Client: The target is a bacteriocin immunity protein from Lacticaseibacillus.

Target sequence: MKSVKNTSSKVKWFSGGNDRRQQAIEIINKLIDCPEVNQSDALLSKLDGYREELTQQKQSVPFILSRMNVDVGKSIQDNSVTLSDTANALVDELGQLSQIHWGY

Starting nanobody, numbered sequentially along the chain: QVQLQESGGGLVQAGGSLTLSCAVSGLTNDRIVLGWFRQAPGKEREFVAAIKWSDGSTYYTDSVKGRFTISRDNAKNTVFLQMNSLKPEDTAVYYCAALYSGTLGGADRPEYYRYWGQGTQVTVSS

In silico complex, binder last:
Amino acid sequence: MKSVKNTSSKVKWFSGGNDRRQQAIEIINKLIDCPEVNQSDALLSKLDGYREELTQQKQSVPFILSRMNVDVGKSIQDNSVTLSDTANALVDELGQLSQIHWGY
Amino acid sequence: QVQLQESGGGLVQAGGSLTLSCAVSGLTNDRIVLGWFRQAPGKEREFVAAIKWSDGSTYYTDSVKGRFTISRDNAKNTVFLQMNSLKPEDTAVYYCAALYSGTLGGADRPEYYRYWGQGTQVTVSS
């Protein structure tokens, strides 16, 4: 019998700070792949910077994500970026990731 | 989708020269960084050089500075790696890679690159 779809892989996704950090970097990479995102210099610059912060591991992942979600949201509005459905879903994933609490 | 194909690898004597080419297709804009990485047997993939497509600015790892030149030909959507003064330690599989970015700030980080070629072998004999 097949276990619930997320038994092993989703536990690994949320089991540690490094998993959350790598998950955030992957979502940022996918978001940057969206044409409306990589064609906005302002939005691309913000995402480049936060990806580097996550990579350096000098600040906690929740702290970085909290600032990024605010800055990215403001950059989208300030630059009148119209997000595709794909990009909106990725922004939602980043928001949900910043609110996940795992005991570790 | 961005696709990359390397060519130009081969066998060359130490002190010699070789030019690698990377044909690029599927670009949606010029905010892309093209990089060369290499991997010797039993070693981790290492950064060699990168070029920012929009303005042609470049970045090199220290061990190739002054010997290797990365360049682009916008008309042919091709990136080149001119390798001079080759040494046996330059022997590796060379990979072309691409990353959407407005800066070269993460160009040396292979985990940022979403698109990779198949690789081309460079062998430098002593």
């Amino acid at each position: 019998m097949k276990s619930v779809k997320n038994t092993s892989s989703k536990v690994k996704w949320f089991s540690g700070g490094n998993d959350r950090r790598q998950q955030a970097i992957e979502i940022i990479n996918k978001l940057i792949d969206c044409p409306e995102v990589n064609q906005s210099d302002a939005l691309l610059s913000k995402l480049d910077g936060y990806r580097e912060e996550l990579t350096q591991q000098k600040q906690s992942v929740p702290f970085i994500l909290s600032r990024m979600n605010v800055d990215v949201g403001k950059s989208i509005q300030d630059n009148s970026v119209t997000l595709s459905d794909t990009a909106n879903a990725l922004v939602d994933e980043l928001g949900q990731l910043s609110q996940i609490h795992w005991g570790y | 989708q961005v696709q990359l194909q390397e060519s130009g690898g081969g066998l060359v004597q130490a002190g010699g020269s070789l030019t690698l080419s990377c044909a690029v297709s599927g670009l949606t804009n010029d905010r892309i960084v093209l990089g060369w990485f290499r991997q010797a047997p039993g070693k981790e993939r290492e950064f060699v050089a990168a070029i920012k497509w929009s303005d042609g600015s470049t970045y090199y790892t220290d061990s190739v500075k002054g010997r290797f030149t990365i360049s682009r030909d916008n008309a042919k959507n091709t990136v080149f790696l001119q390798m001079n003064s080759l040494k046996p330690e330059d022997t590796a599989v060379y990979y072309c890679a691409a990353l959407y970015s407005g800066t070269l700030g993460g160009a040396d980080r292979p985990e940022y690159y979403r698109y990779w070629g198949q690789g081309t072998q460079v062998t430098v004999s002593s």

Consultant: Every structure and every effect on binding here is a computational prediction, not a measurement.

Client: Give me a call on G102L in the binder's CDR3: keep, cut, or indifferent?

Consultant: Keep; predicted binding improves, so this becomes the incumbent, our best design so far. Gly102 offers only a backbone hydrogen bond to the target's Asp48. Leucine preserves that bond and rests against the target's Asp41, Leu44 and Ser45, probably covering helical surface that glycine leaves bare.

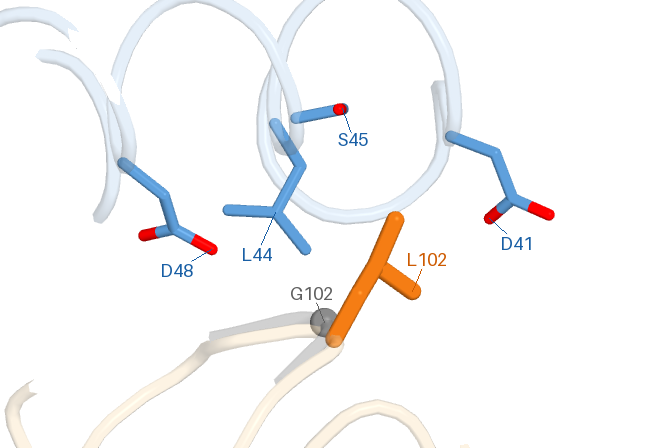
G102L beside target Asp41, Leu44, Ser45 and Asp48, with the old residue in gray, the new one in orange and the target's residues in blue. These views use one predicted model apiece and draw its polar contacts as dashes; some don't hold up in repeat predictions, and the text doesn't count them.

Client: What is the expected affinity change for the S101G variant, next door?

Consultant: A large decrease, so serine stays. The binder's Ser101 hydrogen bonds to the target's Asp48, whereas the glycine variant yields no reliable model of the complex. Losing the hydroxyl may remove an anchor, and glycine may also loosen the loop.

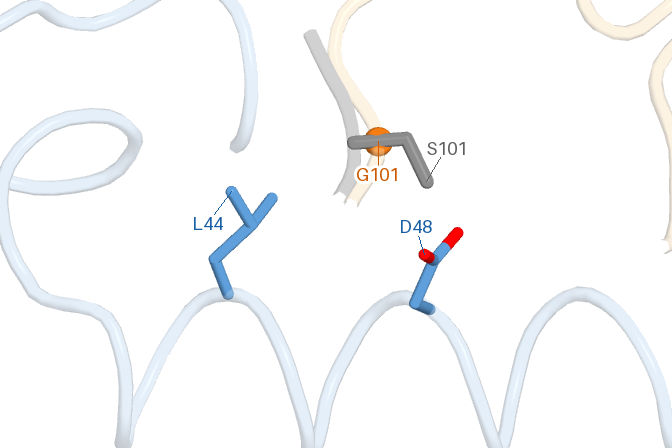
S101G with target Leu44 and Asp48.

Client: Would the L99R variant, also in CDR3, be a stronger or a weaker candidate for binding the target?

Consultant: Stronger, the prediction suggests, and it becomes the incumbent. Leu99 only grazes the target's Arg51, and arginine puts a like charge near it, which is normally unfavorable. Elsewhere, the binder's Arg114 gains contact with the target's Asp33, but the contacts do not really explain the improvement.

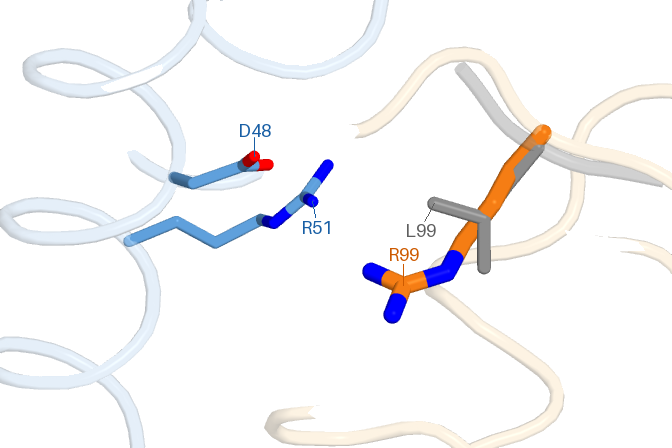
L99R with target Asp48 and Arg51.

Client: Explain whether the Y115R variant, at the end of CDR3, gains or loses affinity compared with the incumbent.

Consultant: Neither; predicted affinity is conserved, and tyrosine stays. Its hydrogen bond to the target's Asp33 becomes a salt bridge. Meanwhile, the binder's Arg114 meets the target's Lys30, and the binder's Arg109 loses a salt bridge to the target's Glu52. These changes may cancel, or Asp33 may accept either partner equally well.

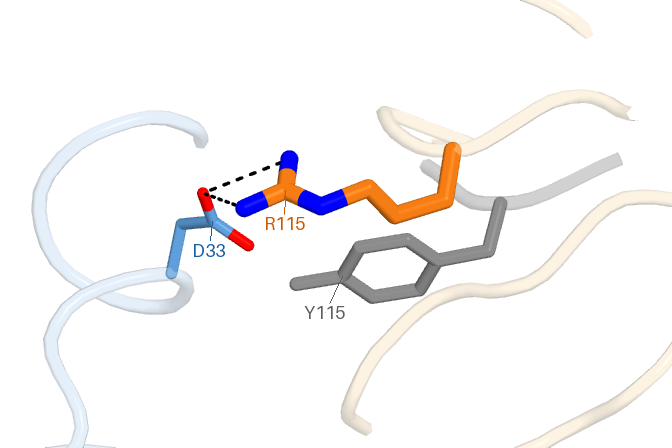
Y115R with target Asp33.

Client: Keep, cut, or indifferent on R31H, in CDR1?

Consultant: Cut; modelled binding worsens. The binder's Arg31 lies along the target's Gln39, Asp41 and Leu44, forming a salt bridge with Asp41. Histidine still touches Gln39 and Leu44, and hydrogen bonds to Asp41 and the backbone of the target's Asn38. Being shorter and mostly neutral, it apparently cannot replace the charge pair.

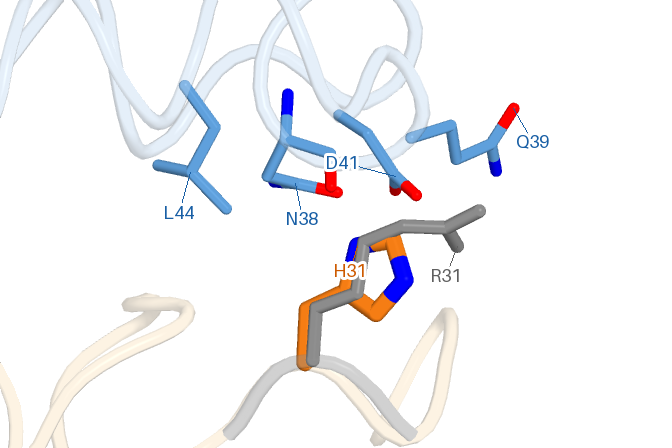
R31H with target Asn38, Gln39, Asp41 and Leu44.

Client: Back in CDR3, what affinity change is expected for L102A?

Consultant: None to speak of, so leucine remains. Alanine gives up contact with the target's Asp41, but still reaches Leu44 and Ser45 and keeps the backbone bond to Asp48. This suggests that the earlier gain over glycine needs little bulk: a methyl group may cover enough surface, or steady the backbone enough.

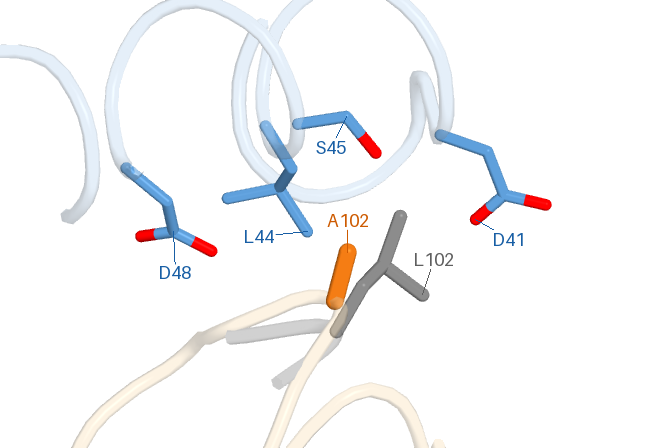
L102A with target Asp41, Leu44, Ser45 and Asp48.

Client: Would S101D make a stronger or a weaker candidate?

Consultant: Much weaker, by the prediction, and it is dropped. Serine's hydrogen bond to the target's Asp48 gives way to a complex too uncertain to read. A plausible cause is that a negative carboxylate replaces a hydrogen bond donor right beside another carboxylate.

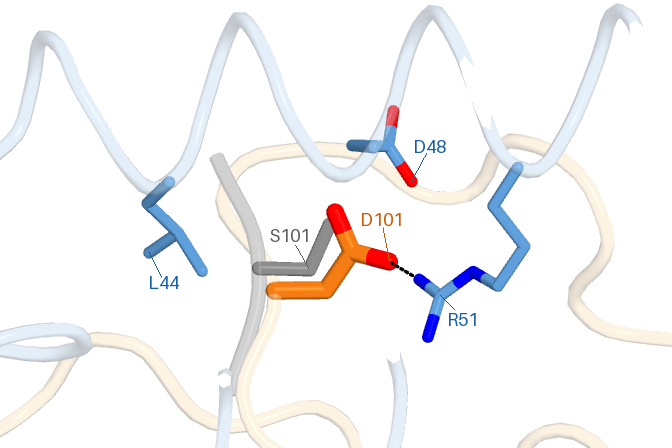
S101D with target Leu44, Asp48 and Arg51.

Client: Does Y112T, further along CDR3, gain or lose affinity against the incumbent?

Consultant: It gains a great deal of predicted affinity and takes over as incumbent. Tyr112 leans on the target's Arg51 and hydrogen bonds to Glu52 and Thr55. Threonine gives up those bonds, but stays against Arg51 and adds a backbone hydrogen bond to it.

Other binder residues shift too. Tyr100 gains a backbone bond to Arg51, and Glu111 settles against the target's Ile25 and Thr55, while Arg109 loses its salt bridge to Glu52. My inference is that removing the bulky ring lets the loop seat itself better.

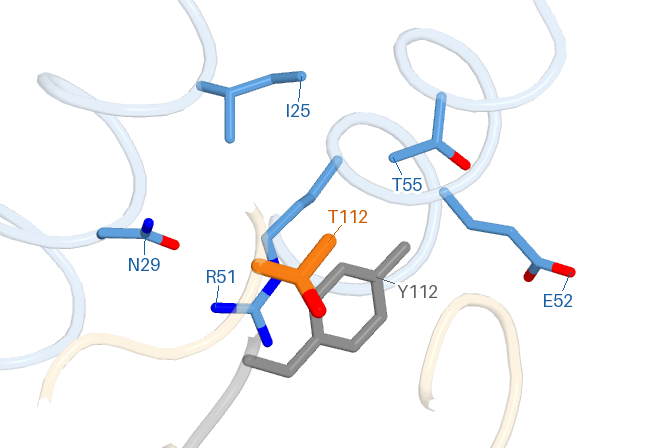
Y112T with target Ile25, Asn29, Arg51, Glu52 and Thr55.

Client: What is your call on R109A, in the same loop?

Consultant: Indifferent; computed binding is flat, and arginine stays. Both residues touch the target's Thr55. With its salt bridge to Glu52 already gone in the incumbent, the long charged side chain seems to add little.

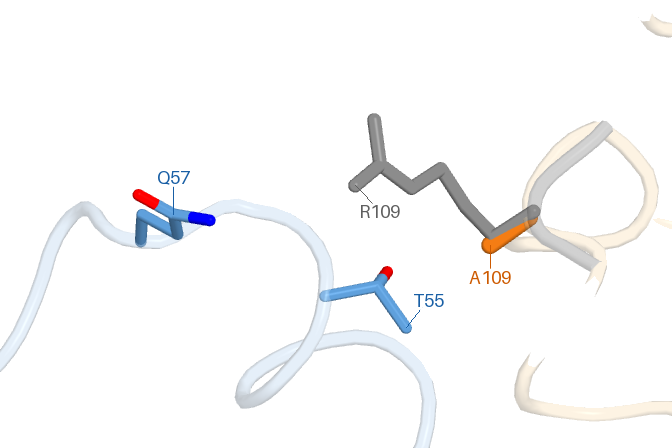
R109A with target Thr55 and Gln57.

Client: What is the expected affinity change for G106Y, in the middle of CDR3?

Consultant: A large decrease, so glycine stays. Gly106 only brushes the target's Glu52. Tyrosine spreads over Glu52, Thr55 and Gln56 and hydrogen bonds to Gln56. The binder's Tyr100 also reaches the target's Ile32, but the binder's Glu111 loses Thr55. Despite its new contacts, the ring may crowd the loop, or the backbone may need a shape that glycine adopts more easily.

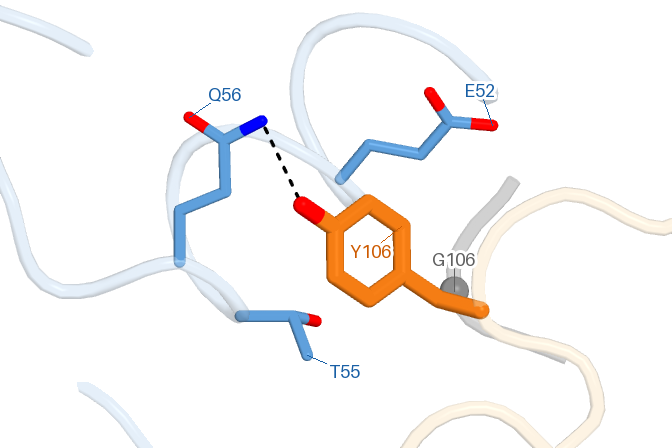
G106Y with target Glu52, Thr55 and Gln56.

Client: Is the neighboring G105L variant a stronger or a weaker candidate?

Consultant: Weaker, it seems from the modelling, and it is set aside. Like glycine, leucine hardly meets the target's Glu52. The binder's Gly106 gains a backbone bond to Glu52, but its Thr112 loses the one to the target's Arg51. Leucine probably disturbs the loop while burying little in return.

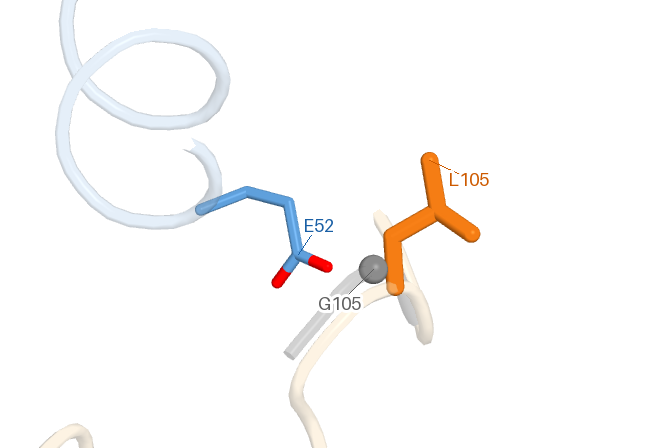
G105L with target Glu52.

Client: Explain whether S101T gains or loses affinity compared with the incumbent.

Consultant: It loses predicted affinity, though less severely than the glycine and aspartate variants did, and serine stays. Threonine retains the hydrogen bond to the target's Asp48, so the contacts do not explain the loss. Its extra methyl group may fit poorly or restrict the backbone.

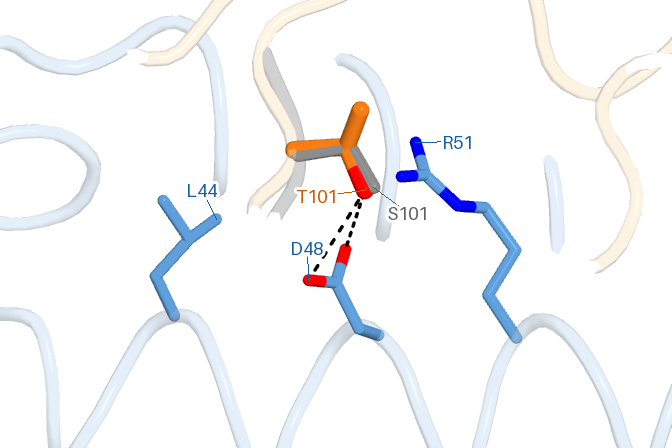
S101T with target Leu44, Asp48 and Arg51.

Client: Give me a call on S101E.

Consultant: Cut; predicted binding worsens sharply. Serine's bond to the target's Asp48 is replaced by no dependable binding arrangement at all. Glutamate is both larger and negatively charged, so crowding and repulsion from Asp48 could each contribute.

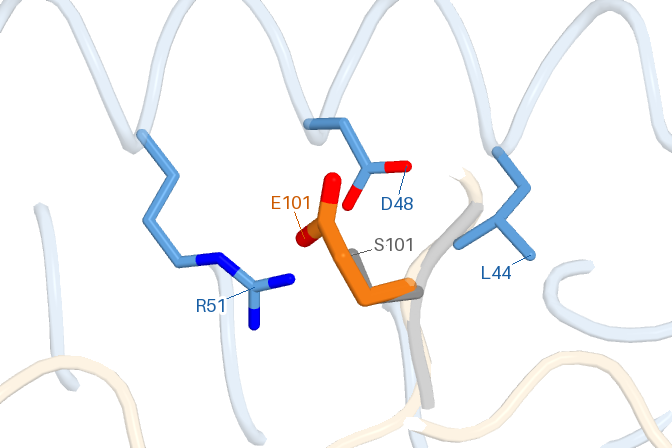
S101E laid onto the incumbent's pose, with target Leu44, Asp48 and Arg51.

Client: What affinity change is expected for T28D, in CDR1?

Consultant: Essentially none, and threonine remains. Thr28 skims the target's Asn38 and Gln39, while aspartate skims only Gln39. The binder's Tyr100 picks up contact with the target's Ile32, to no evident benefit. Position 28 is probably too peripheral for this mutation to matter.

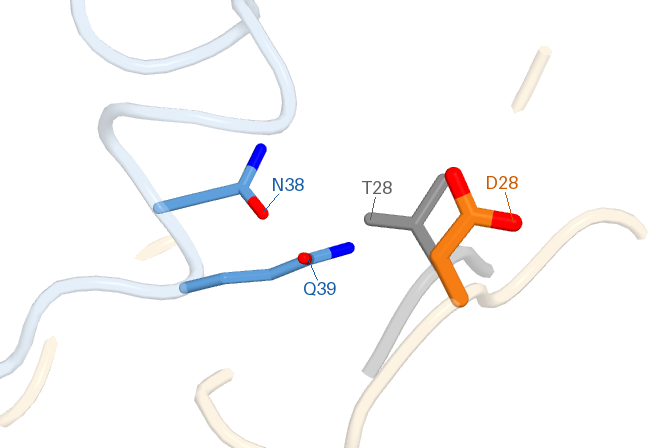
T28D with target Asn38 and Gln39.

Client: Would R114K, late in CDR3, be a stronger or a weaker candidate?

Consultant: Neither; it is predicted to be equivalent, so arginine stays. Lysine keeps the salt bridge to the target's Asp33 and also nestles against that residue. Either positive side chain appears to serve.

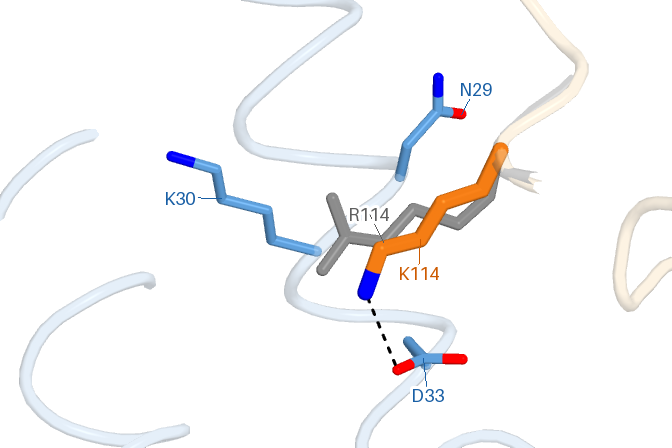
R114K with target Asn29, Lys30 and Asp33.

Client: Does the CDR3 mutation Y100H gain or lose affinity?

Consultant: Neither; modelled affinity holds, and the incumbent stands. Histidine preserves tyrosine's contact with the target's Asn38 and its backbone bond to Arg51. It adds a hydrogen bond to the target's Asp33, while the binder's Arg31 loses some close contact with the target's Asp41. The features both rings share may matter more than this exchange.

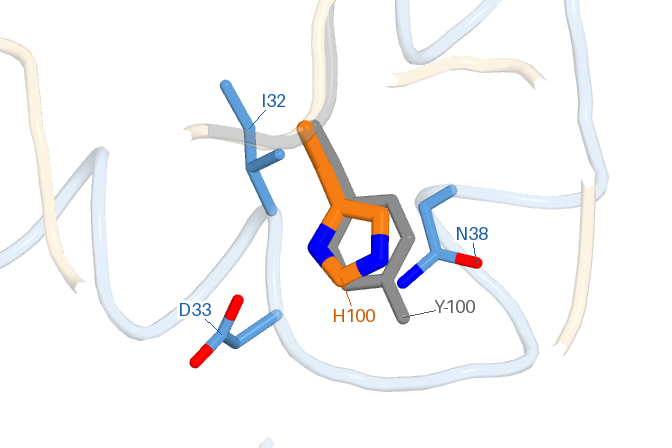
Y100H with target Ile32, Asp33 and Asn38.

Client: Keep, cut, or indifferent on S101D, now that the incumbent carries Y112T?

Consultant: Cut; predicted binding again worsens greatly. This time there is a model to inspect. Where serine hydrogen bonds to the target's Asp48, aspartate presses a like charge against it, though it also forms a salt bridge with the target's Arg51. The binder's Leu102 loses its backbone bond to Asp48, and the binder's Thr103 trades close contact with Asp48 for a hydrogen bond. The new bonds apparently cannot offset the repulsion and rearrangement.

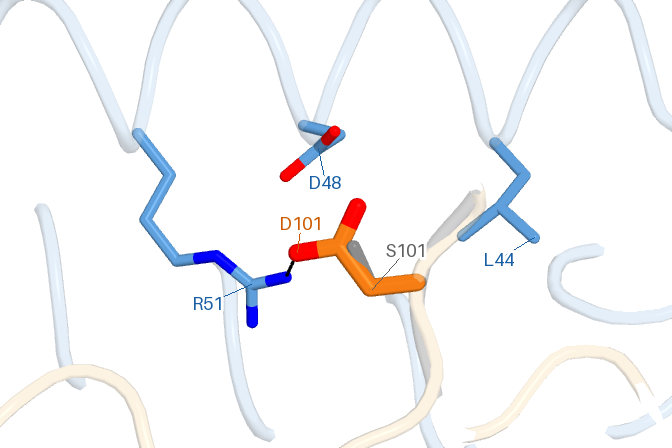
S101D in the design carrying Y112T, with target Leu44, Asp48 and Arg51.

Client: What is the expected affinity change for S101V?

Consultant: A large decrease, and serine is retained. No trustworthy complex emerges. Valine resembles threonine in shape but lacks a hydroxyl to bond with the target's Asp48. Its steeper fall suggests that the hydroxyl matters, while threonine's own loss suggests that branching is unwelcome.

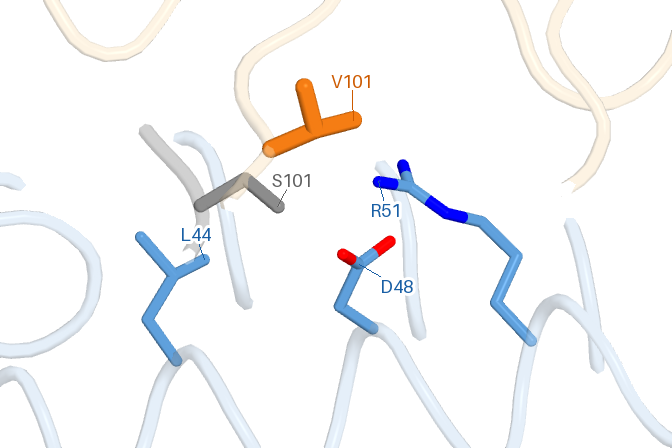
S101V with target Leu44, Asp48 and Arg51.

Client: Which design is best overall?

Consultant: The one carrying G102L, L99R and Y112T. It is predicted to bind far better than the starting nanobody, and its interface is modelled with confidence.

Final sequence: QVQLQESGGGLVQAGGSLTLSCAVSGLTNDRIVLGWFRQAPGKEREFVAAIKWSDGSTYYTDSVKGRFTISRDNAKNTVFLQMNSLKPEDTAVYYCAARYSLTLGGADRPETYRYWGQGTQVTVSS

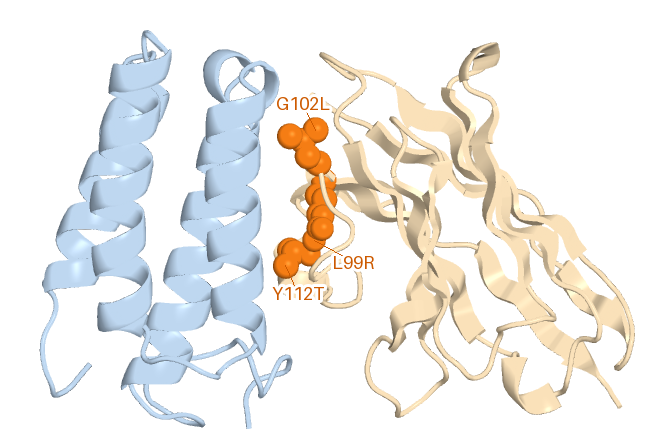
The final complex, with the target in pale blue, the binder in pale orange and the side chains that differ from the start as orange spheres.

Client: What does this target want from a binder?

Consultant: The predictions favor a CDR3 fitted closely to the helical surface around the target's Asp48 and Arg51. Binder position 101 is the most demanding one tested: it wants serine's small hydroxyl for Asp48. Position 102 bonds to Asp48 through its backbone and favors a nonpolar side chain against the target's Leu44 and Ser45, with alanine about as good as leucine. At binder position 112, threonine is strongly favored over tyrosine, apparently letting the backbones of 100 and 112 engage Arg51. Arginine is preferred to leucine at 99, for unclear reasons.

Other acidic target residues take complementary partners. Asp41 favors arginine over histidine at binder position 31. Asp33 accepts arginine or lysine at 114, and tyrosine or arginine at 115. Binder positions 28, 100 and 109 tolerate the mutations tried.

The predictions argue against acidic, branched or absent side chains at 101, against losing the positive charge at 31, and against bulky replacements for the binder's Gly105 and Gly106, even when they add contacts.